Mutating an antibody Fv against the alkaline-shock protein of Erysipelotrichaceae

The target, the Erysipelotrichaceae alkaline-shock protein, whose residues carry no prefix: MAQEYIAMNTKEKGLVALSTEVFSSIAAVCVEEDQAVELADKKAFKNAIQSKVVNDRLHIIVNVKVKYNSNVPDVASNLQRKIYENIKHMCDIEPEEIDIRVIGFDFKE

The starting Fv, with heavy (H:) and light (L:) chains each numbered sequentially: VH: QVQLVQSGAEVKKPGSSVKVSCKASGGTFSSYESSWVRQAPGQGLEWMGSIDLILDTANYAQKFQGRVTITADESTSTAYMELSSLRSEDTAVYYCARIQYLMFLHWGQGTLVTVSS VL: DIQMTQSPSSVSASVGDRVTITCRASQGINHDLNWYQQKPGKAPKLLIYAANNLWSGVPSRFSGSGSGTDFTLTISSLQPEDFATYYCQQFKSGYTFGQGTKVEIK

Here is the predicted structure of the unmutated complex.
């Protein structure tokens, strides 16, 4: 079982590294706060969100269900932006890709 | 914008196999589910199967299960569809497409496969 | 697999006519249905998603309705560029297209 991480670009002495689980947790919070979506697996967000590092670039996949009668492209784009901005703000990392995957639609709740 | 370019037309004999390629270029945040849809002359659209390009898992329509194999090469951004045990009824235009948000949003130009005895 | 049945198979209409195309699923699919337009020699283009949502850049004369098993695509005032074949496609379980409805100029 391999654990992935990304090193922070700092001018300080020593290496600071962030586990990919940090980025998945930030994404999960963004989804929880968005009323138009929910994670595909509410009980285990690790199954709904995958974060990995490829060529020193962060890639995130988020599997969601979208509320019926939502504008799906707008919902996905807004969530993607929120995740990007939060990771950049909190971690000073620019994700290479944030893939919002709609796996179904839900009435609510 | 995502562009999908497919391999050229092929003529095949019954009982043989065909492998059609679909190279993606351009675009960013594009769908990672690659799909194949065929259309026989004068007929409608028929979904064959799809593959998740990141998870490398494939799903097939029941009609094609056992005859079709869909694969992808992430390093070249190319998806492949191989159809075996060809029959004359398999003569069709074969499209690759990208599925995003459960929608077929981007399509290749189509590849004519003719199966003649 | 879920079967999708379109009617009519073809319709002959004049510019300005209202055209209605129906699609019936073999089992309930909630709102999990898309509509596509295909012109000869071209790949299909998305018109309507999730039963009634107009895709970006699609003219407002196109609309979709229905839920469960019965769905309708309506073109409120047919234009010359609308002569094409139209397909419904379910996404409740796998993907299945209807057999198509050809719209021809009268």
């Amino acid at each position: 079982m391999a654990q992935e991480y990304i090193a922070m670009n700092t001018k300080e002495k020593g290496l600071v590294a962030l586990s990919t689980e940090v980025f998945s947790s930030i994404a999960a919070v963004c989804v929880e706060e968005d009323q138009a979506v929910e994670l595909a697996d509410k009980k285990a967000f690790k199954n709904a969100i995958q974060s990995k590092v490829v060529n020193d670039r962060l890639h995130i996949i988020v599997n969601v269900k979208v509320k019926y009668n939502s504008n799906v492209p707008d919902v996905a784009s807004n969530l993607q932006r929120k995740i990007y901005e939060n990771i950049k703000h909190m971690c000073d990392i620019e994700p290479e890709e944030i893939d919002i995957r709609v796996i179904g639609f839900d009435f609510k709740e | 914008q995502v562009q999908l370019v497919q391999s050229g037309a092929e003529v095949k004999k019954p009982g043989s196999s065909v492998k059609v390629s679909c190279k993606a270029s351009g675009g960013t945040f594009s769908s990672y589910e690659s799909s194949w849809v065929r259309q026989a002359p004068g007929q409608g659209l028929e979904w064959m199967g799809s593959i998740d390009l990141i998870l490398d898992t494939a799903n097939y329509a029941q009609k094609f299960q056992g005859r079709v194999t869909i694969t992808a090469d992430e390093s070249t951004s190319t998806a492949y569809m191989e159809l075996s045990s060809l029959r004359s009824e398999d003569t069709a235009v074969y499209y690759c497409a990208r599925i995003q948000y459960l929608m077929f949003l981007h399509w290749g130009q189509g590849t004519l496969v003719t199966v003649s005895s | 697999d879920i079967q999708m049945t379109q009617s009519p198979s073809s319709v002959s209409a004049s510019v300005g006519d209202r055209v209605t195309i129906t699609c019936r699923a073999s089992q309930g699919i909630n709102h999990d249905l898309n509509w596509y337009q295909q012109k000869p020699g071209k790949a299909p283009k998305l018109l309507i998603y999730a039963a009634n949502n107009l895709w970006s850049g699609v003219p407002s004369r196109f609309s979709g309705s229905g839920s469960g098993t019965d769905f309708t695509l309506t073109i409120s005032s047919l234009q010359p560029e609308d002569f094409a074949t139209y397909y419904c496609q379910q996404f409740k379980s796998g993907y299945t297209f209807g057999q198509g409805t050809k719209v021809e100029i009268k």

All structures here are computed, and the effect of every mutation is inferred from those predictions rather than measured.

Do H:Tyr32 to Asp, H:Asp52 to Trp and L:Tyr49 to Leu affect how the starting Fv binds? They seem to: predicted binding weakens greatly. In the starting design, H:Asp52 in CDR-H2 forms a salt bridge with Arg101, and the framework residue L:Tyr49 rests against Val72 and hydrogen-bonds to its backbone. H:Tyr32 has no stable contact. The mutant cannot be placed reliably, plausibly because tryptophan lacks the charge and leucine the hydroxyl. The starting design remains the current lead.

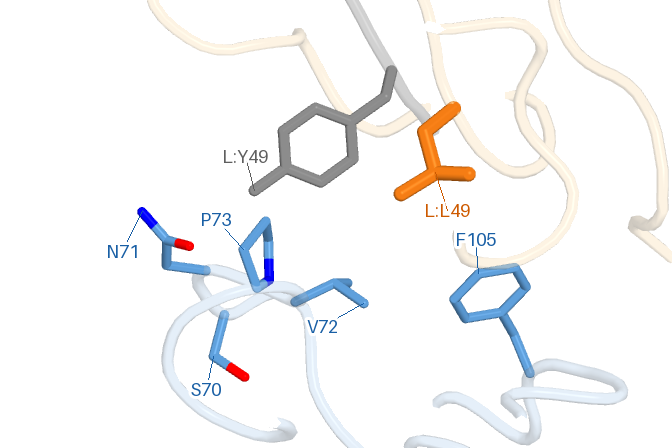
L:Tyr49 to Leu near Val72 and Pro73, with the old side chain gray, the new one orange and target residues blue. These views use one predicted model apiece and draw its polar contacts as dashes; the text goes by what most predictions agree on, which may be fewer bonds.

Is it true, as a colleague thinks, that H:Tyr32 to Gly, H:Leu55 to Tyr and L:Tyr49 to Pro make a poorer binder than the current lead? Yes, the prediction agrees. H:Leu55 only grazes Gln50, whereas tyrosine hydrogen-bonds to it and leans on Ile61. H:Gly32 stays out of contact, and proline gives up both interactions of L:Tyr49 with Val72. That loss may outweigh the gains.

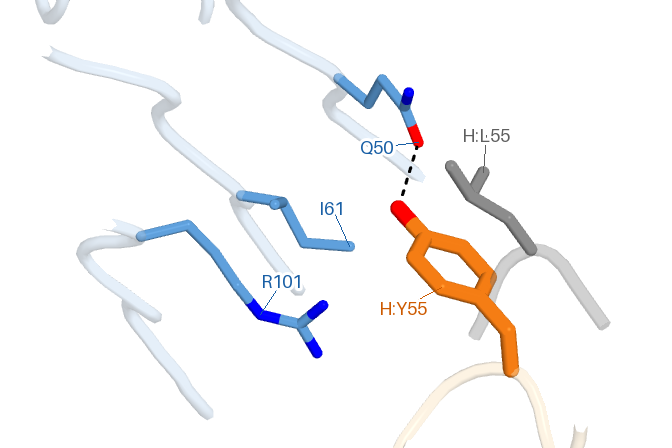
H:Leu55 to Tyr, with Gln50, Ile61 and Arg101.

Do H:Tyr101 to Trp, L:Asn30 to Glu and L:Asn53 to Thr reduce affinity? No, they are predicted to raise it greatly, and this mutant becomes the current lead. In CDR-H3, tryptophan keeps tyrosine's contacts with Val72, Pro73 and Ala76 on a helix and Val102 on a strand, and adds a hydrogen bond to the Ile100 backbone. An indole suits this site, offering a broad nonpolar face and an NH donor. Both light-chain positions remain peripheral, so tryptophan is the likeliest cause, though it is not tested alone.

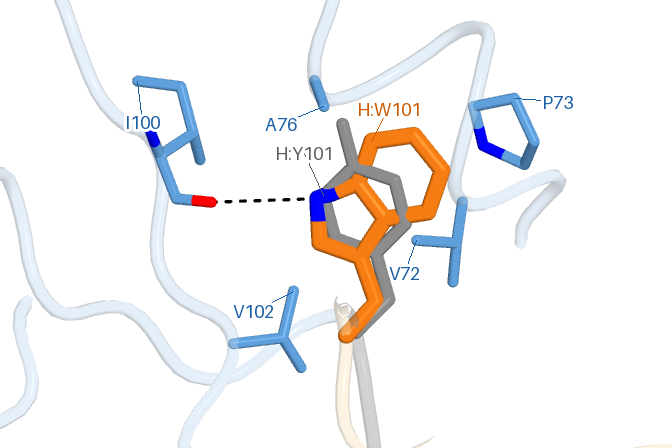
H:Tyr101 to Trp, with Val72, Pro73, Ala76, Ile100 and Val102.

Do H:Thr28 to Ala, H:Ser31 to Pro and H:Leu102 to Tyr affect binding? They appear to: it is predicted to be far weaker, with no dependable placement of the Fv. In the current lead, the two CDR-H1 residues touch Glu97 and Asp99, and H:Leu102 lies against Val102, Ile103 and Phe105. Proline could distort its loop, or tyrosine could crowd the leucine's site; this mutant cannot tell us which.

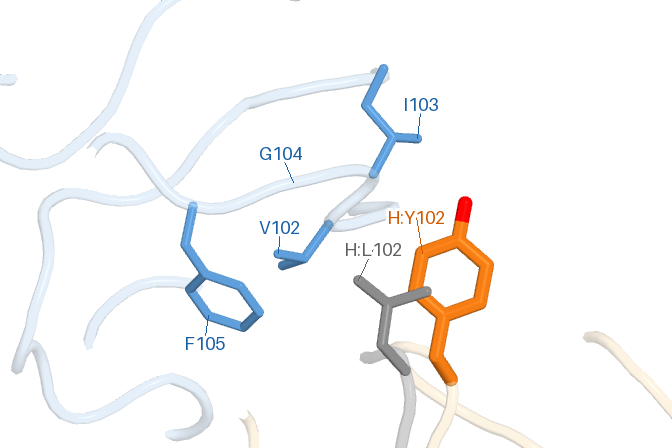
H:Leu102 to Tyr, with Val102, Ile103, Gly104 and Phe105.

Is a colleague right that H:Asp52 to Leu, H:Leu55 to Val and L:Tyr49 to Glu weaken binding? Yes, severely, according to the prediction, which finds no convincing complex. H:Leu55 has no stable contact to lose. However, leucine at H:52 cannot pair with Arg101, and glutamate replaces a tyrosine that now hydrogen-bonds to the Ser70 and Val72 backbones and touches Val72 and Phe105. A carboxylate is probably a poor match for those nonpolar side chains.

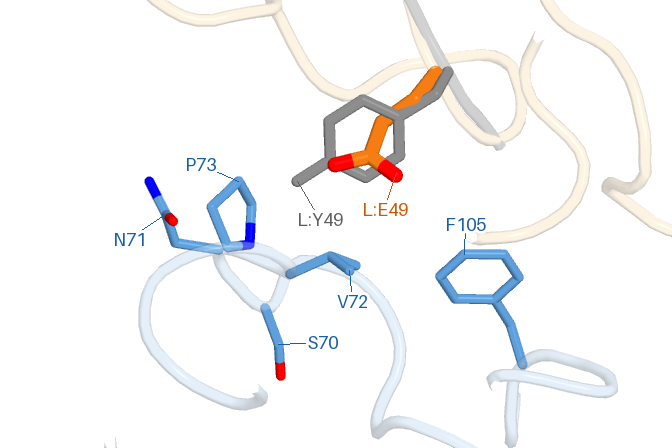
L:Tyr49 to Glu near Ser70, Val72 and Phe105, with the mutant laid onto the earlier design's pose.

Does H:Tyr32 to His reduce affinity? No, predicted affinity rises, and histidine is carried into the current lead. Either ring merely brushes Arg101, so direct contact does not explain the gain. The neighboring H:Ser31 acquires a backbone hydrogen bond to Arg101, suggesting that the smaller ring lets CDR-H1 settle more favorably.

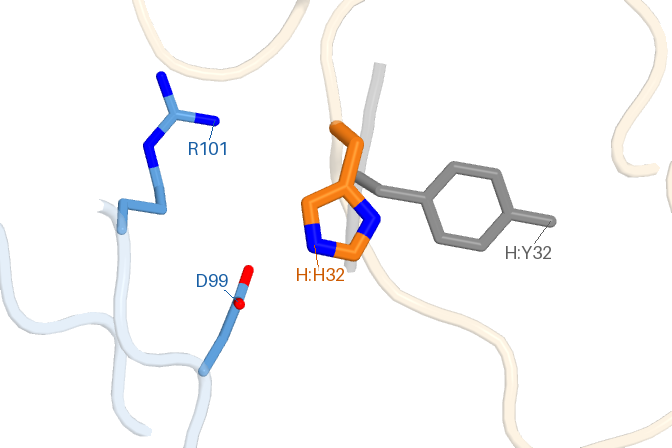
H:Tyr32 to His, with Asp99 and Arg101.

Does H:Asp52 to Glu affect binding? It seems to: modelled binding weakens. Both acids form the salt bridge with Arg101, so the contacts alone give no reason. Glutamate's extra methylene may make the pairing more strained or more costly to hold still. Even a conservative mutation can matter.

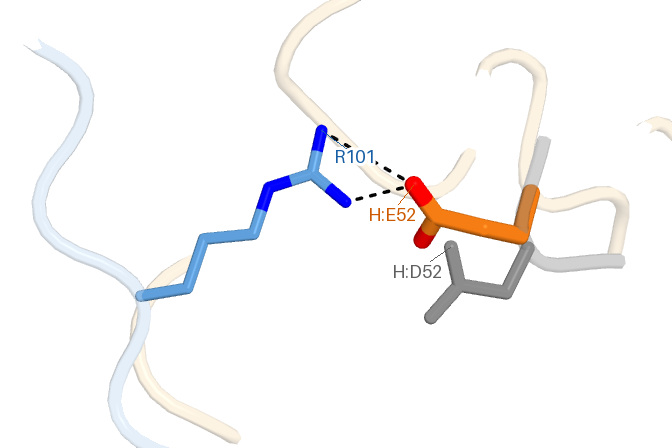
H:Asp52 to Glu, with Arg101.

Would you agree with a colleague that L:His31 to Val and L:Thr53 to Leu give a poorer binder? The prediction does. Valine keeps histidine's contacts with Tyr68 and Phe107, and leucine presses more closely on Asn69. Nearby, though, L:Tyr49 loses its hydrogen bond to Ser70 and its contact with Phe105, and L:Asn52 loses a hydrogen bond to Tyr68. These indirect losses may explain the decline.

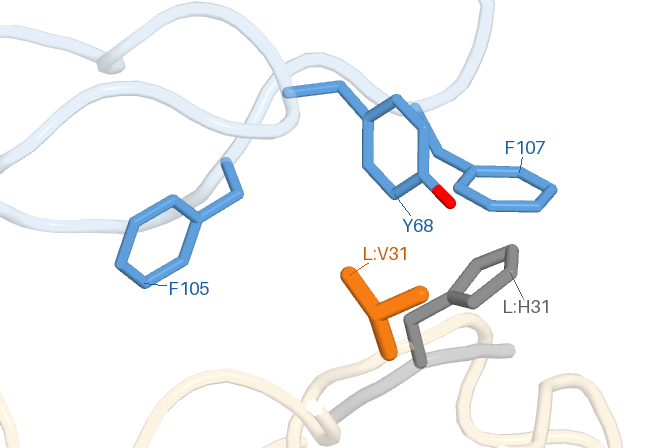
L:His31 to Val, with Tyr68, Phe105 and Phe107.

Do H:Ser30 to Asn, H:Ile54 to Glu and H:Trp101 to Leu reduce affinity? Yes, the predicted drop is large, and the binding position becomes uncertain. H:Ser30 makes no lasting contact, but H:Ile54 sits against Ile61 and Arg101, so glutamate would bring charge to a partly nonpolar spot. Leucine at H:101 has less surface than tryptophan and no side-chain donor for Ile100. Either change could be responsible.

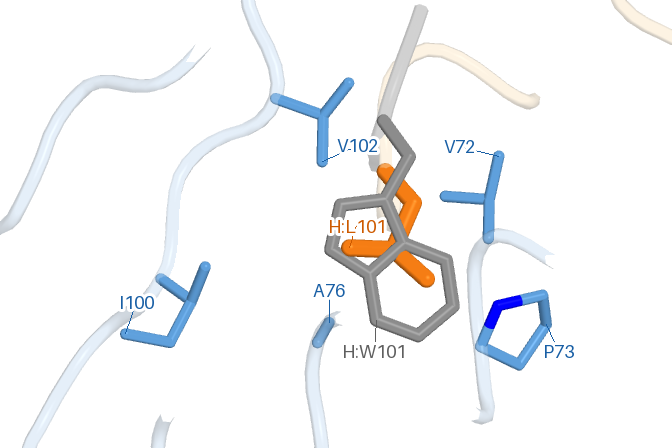
H:Trp101 to Leu, with Val72, Pro73, Ala76, Ile100 and Val102.

Does L:Asp32 to Arg affect binding? It does not appear to: the prediction is about the same, and the current lead stays. Aspartate in CDR-L1 only skims Phe107, while arginine lies against it, and H:Leu102 trades Val102 for Gly104 and Phe105. Since reversing the charge does so little, charge is probably unimportant here.

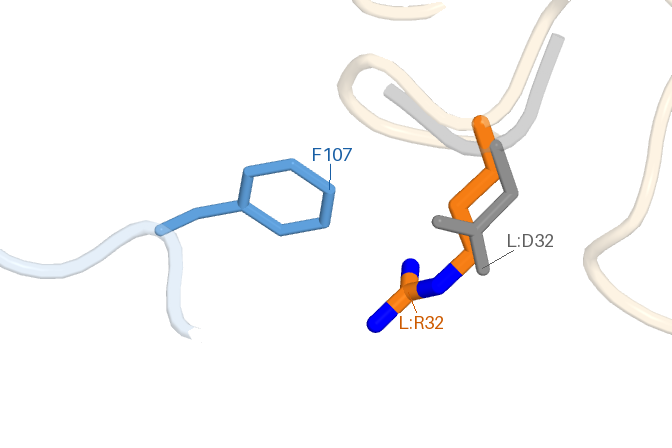
L:Asp32 to Arg, with Phe107.

A colleague expects H:Ser31 to Tyr and L:Asp32 to Gly to weaken binding; is that so? No, the mutant is predicted to bind more strongly and becomes the current lead. Tyrosine keeps the backbone hydrogen bond to Arg101, spreads across His59, Ile61, Glu97 and Asp99 on the target's strands, and hydrogen-bonds to His59. A ring with a polar tip suits such a mixed surface. Glycine, like aspartate, hardly reaches Phe107. Meanwhile H:Leu55 gains Ile103, and H:Leu102 shifts from Val102 to Gly104 and Phe105. Either mutation, or both, may supply the benefit.

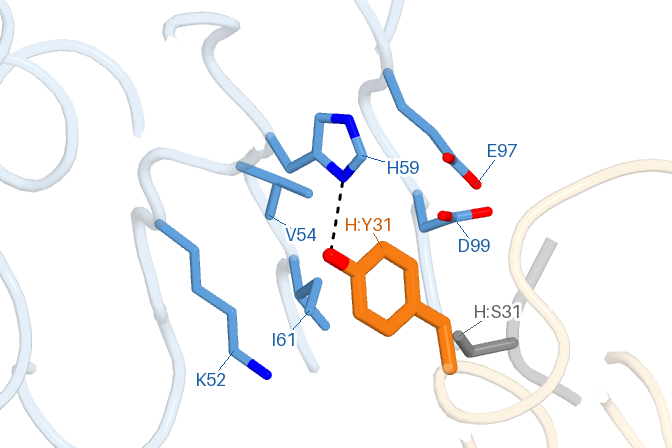
H:Ser31 to Tyr, with His59, Ile61, Glu97 and Asp99.

Do H:Asp52 to Leu and L:Ala50 to Val reduce affinity? Yes, sharply, in the prediction. Valine in CDR-L2 adds Tyr68 to alanine's contact with Phe105, but leucine scarcely meets Arg101 and the salt bridge is gone. H:Ile54 also loses Arg101, H:Leu55 loses Ile103, and H:Leu102 loses Gly104. The salt bridge may help hold this whole region in place, although valine could contribute to the shift.

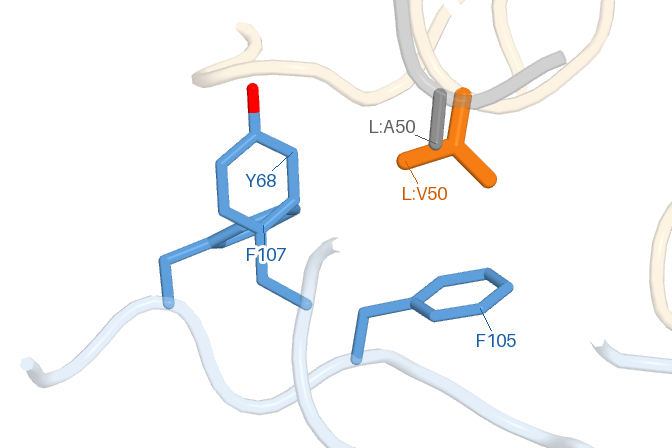
L:Ala50 to Val, with Tyr68, Phe105 and Phe107.

Does H:Leu102 to Pro affect binding? It seems to: computed binding is far weaker, and no trustworthy complex emerges. Leucine covers Ile103, Gly104 and Phe105. Proline has less reach and restricts the backbone right beside H:Trp101, so it may both remove packing and reshape CDR-H3.

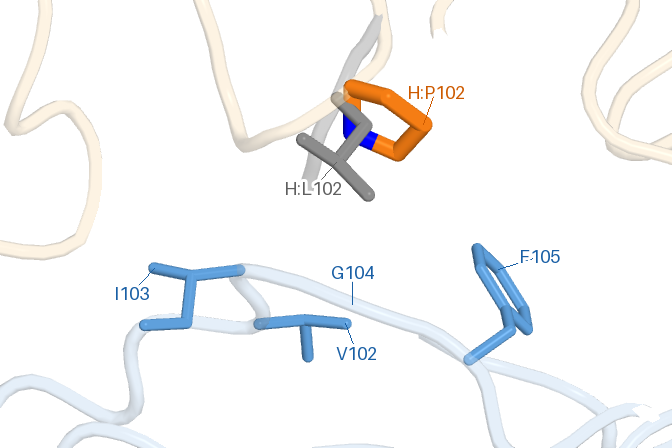
H:Leu102 to Pro near Ile103, Gly104 and Phe105, with the mutant laid onto the earlier design's pose.

Is it true, as a colleague thinks, that H:Thr28 to Tyr, H:Tyr31 to Leu and L:Glu30 to Ile make a poorer binder? Yes, a much poorer one by prediction. H:Tyr28 touches His59 and hydrogen-bonds to Glu97 through a backbone group, in place of threonine's bond to that residue. H:Leu31 retains none of tyrosine's contacts, not even the backbone bond to Arg101, which suggests that CDR-H1 has moved. At L:30, both side chains rest on Phe107.

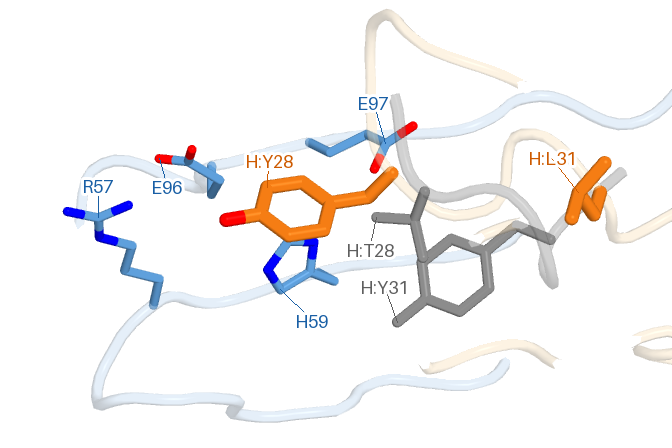
H:Tyr31 to Leu and H:Thr28 to Tyr near His59 and Glu97, with the old binder laid onto the new pose.

Do H:Thr28 to His, H:Tyr31 to Asn and H:Met103 to Pro reduce affinity? Yes, they are predicted to reduce it greatly, leaving the Fv without a credible placement. At stake are threonine's hydrogen bond to Glu97, tyrosine's broad contact with the strands, and methionine's contact with Val72. Proline may also bend CDR-H3, but the causes cannot be separated.

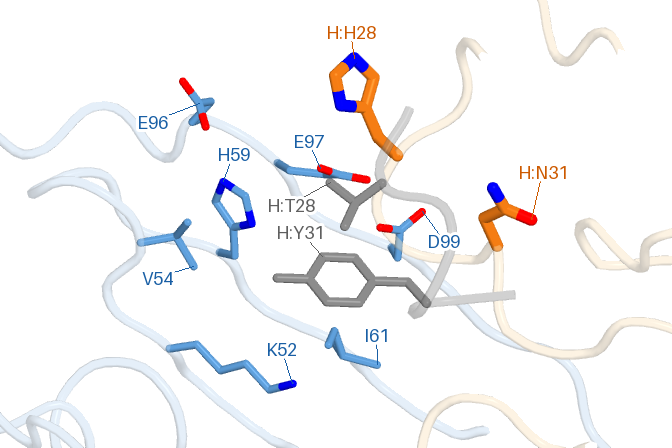
H:Tyr31 to Asn and H:Thr28 to His near His59, Glu97 and Asp99, with the mutant laid onto the earlier design's pose.

Does L:Gly32 to Phe affect binding? It appears to: predicted binding weakens. The ring reaches Phe105, but L:Phe91 loses Phe107 and H:Leu55 loses Ile103. Flexible arginine was tolerated here, so the difficulty may be rigid bulk that nudges other contacts apart.

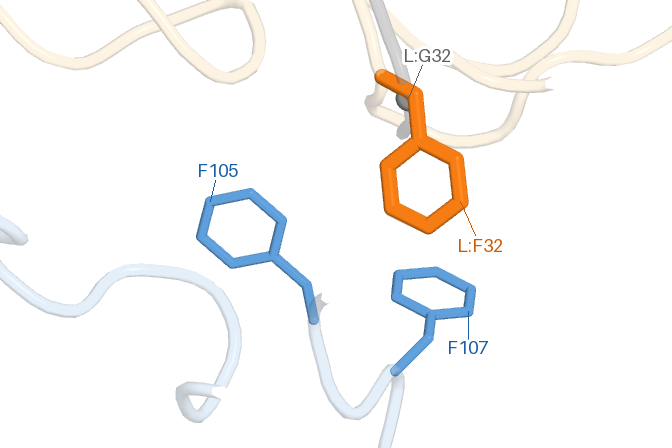
L:Gly32 to Phe, with Phe105 and Phe107.

Is a colleague right that H:Tyr31 to Ser, L:His31 to Gly and L:Gly32 to Ala weaken binding? No, predicted binding is comparable, and the current lead is kept. Serine gives up the ring's contacts but hydrogen-bonds to Asp99 and preserves the backbone bond to Arg101. L:Gly31 loses histidine's hydrogen bond and packing with Tyr68, while L:Ala32 moves up against Phe107. Gains may offset losses; in this combination, neither H:Tyr31 nor L:His31 is indispensable.

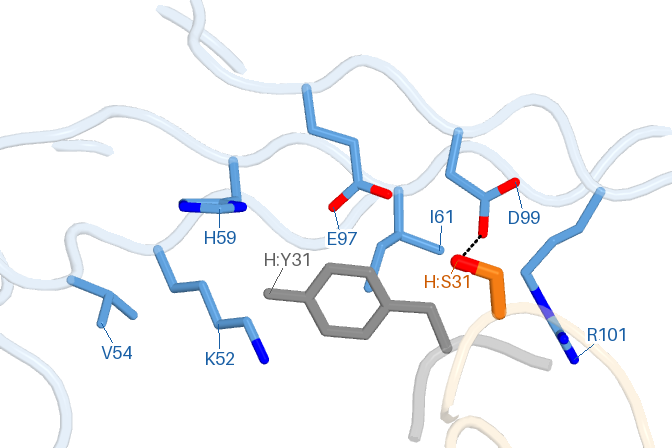
H:Tyr31 to Ser, with His59, Ile61, Asp99 and Arg101.

Do H:Tyr31 to Trp, L:Glu30 to Ile and L:Tyr49 to Trp reduce affinity? Yes, the predicted loss is large, and the complex cannot be modelled with confidence. L:Glu30 ordinarily rests on Phe107, and the two tyrosines hydrogen-bond to His59 and to the Ser70 and Val72 backbones, respectively. Tryptophan is bulkier and has no hydroxyl, so it may fit either site poorly.

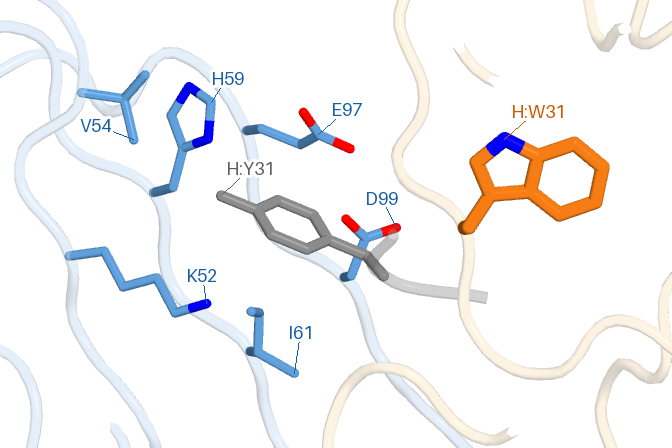
H:Tyr31 to Trp near His59, Ile61 and Glu97, with the mutant laid onto the earlier design's pose.

The best design overall is therefore the current lead, which carries H:Tyr31, H:His32, H:Trp101, L:Glu30, L:Gly32 and L:Thr53. It is predicted to bind far better than the starting Fv, through a confidently modelled interface.

Its sequence is: VH: QVQLVQSGAEVKKPGSSVKVSCKASGGTFSYHESSWVRQAPGQGLEWMGSIDLILDTANYAQKFQGRVTITADESTSTAYMELSSLRSEDTAVYYCARIQWLMFLHWGQGTLVTVSS VL: DIQMTQSPSSVSASVGDRVTITCRASQGIEHGLNWYQQKPGKAPKLLIYAANTLWSGVPSRFSGSGSGTDFTLTISSLQPEDFATYYCQQFKSGYTFGQGTKVEIK

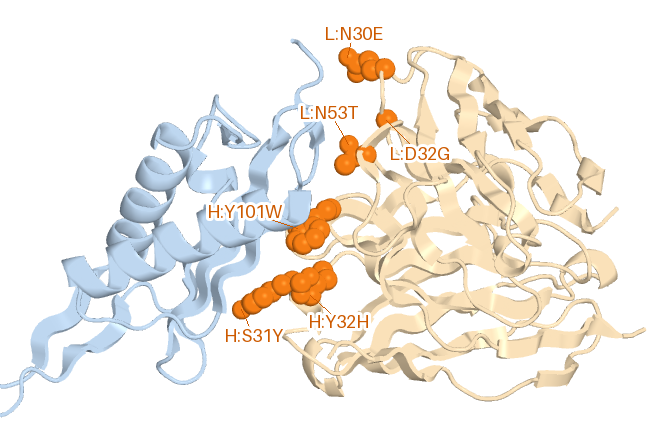
The whole final complex, with the target pale blue, the binder pale orange and side chains that differ from the start as orange spheres.

Against this target, the predictions favor a large aromatic donor, tryptophan, at H:101 to cover Val72, Pro73, Ala76 and Val102 and bond to the Ile100 backbone. They favor leucine at H:102 along Ile103 to Phe105, and a short acid at H:52 for Arg101, with aspartate preferred to glutamate. Tyrosine at L:49 appears to suit the Ser70 and Val72 backbones: every mutant replacing it fares worse, though always alongside other mutations. In CDR-H1, they favor histidine over tyrosine at H:32, and tyrosine or serine at H:31, keeping the backbone bond to Arg101. L:32 accepts small or flexible residues of varied charge.

The predictions argue against proline in the contacting part of CDR-H3, phenylalanine at L:32, and removing the charge at H:52. They also caution against gaining one contact at the expense of those the binder already makes.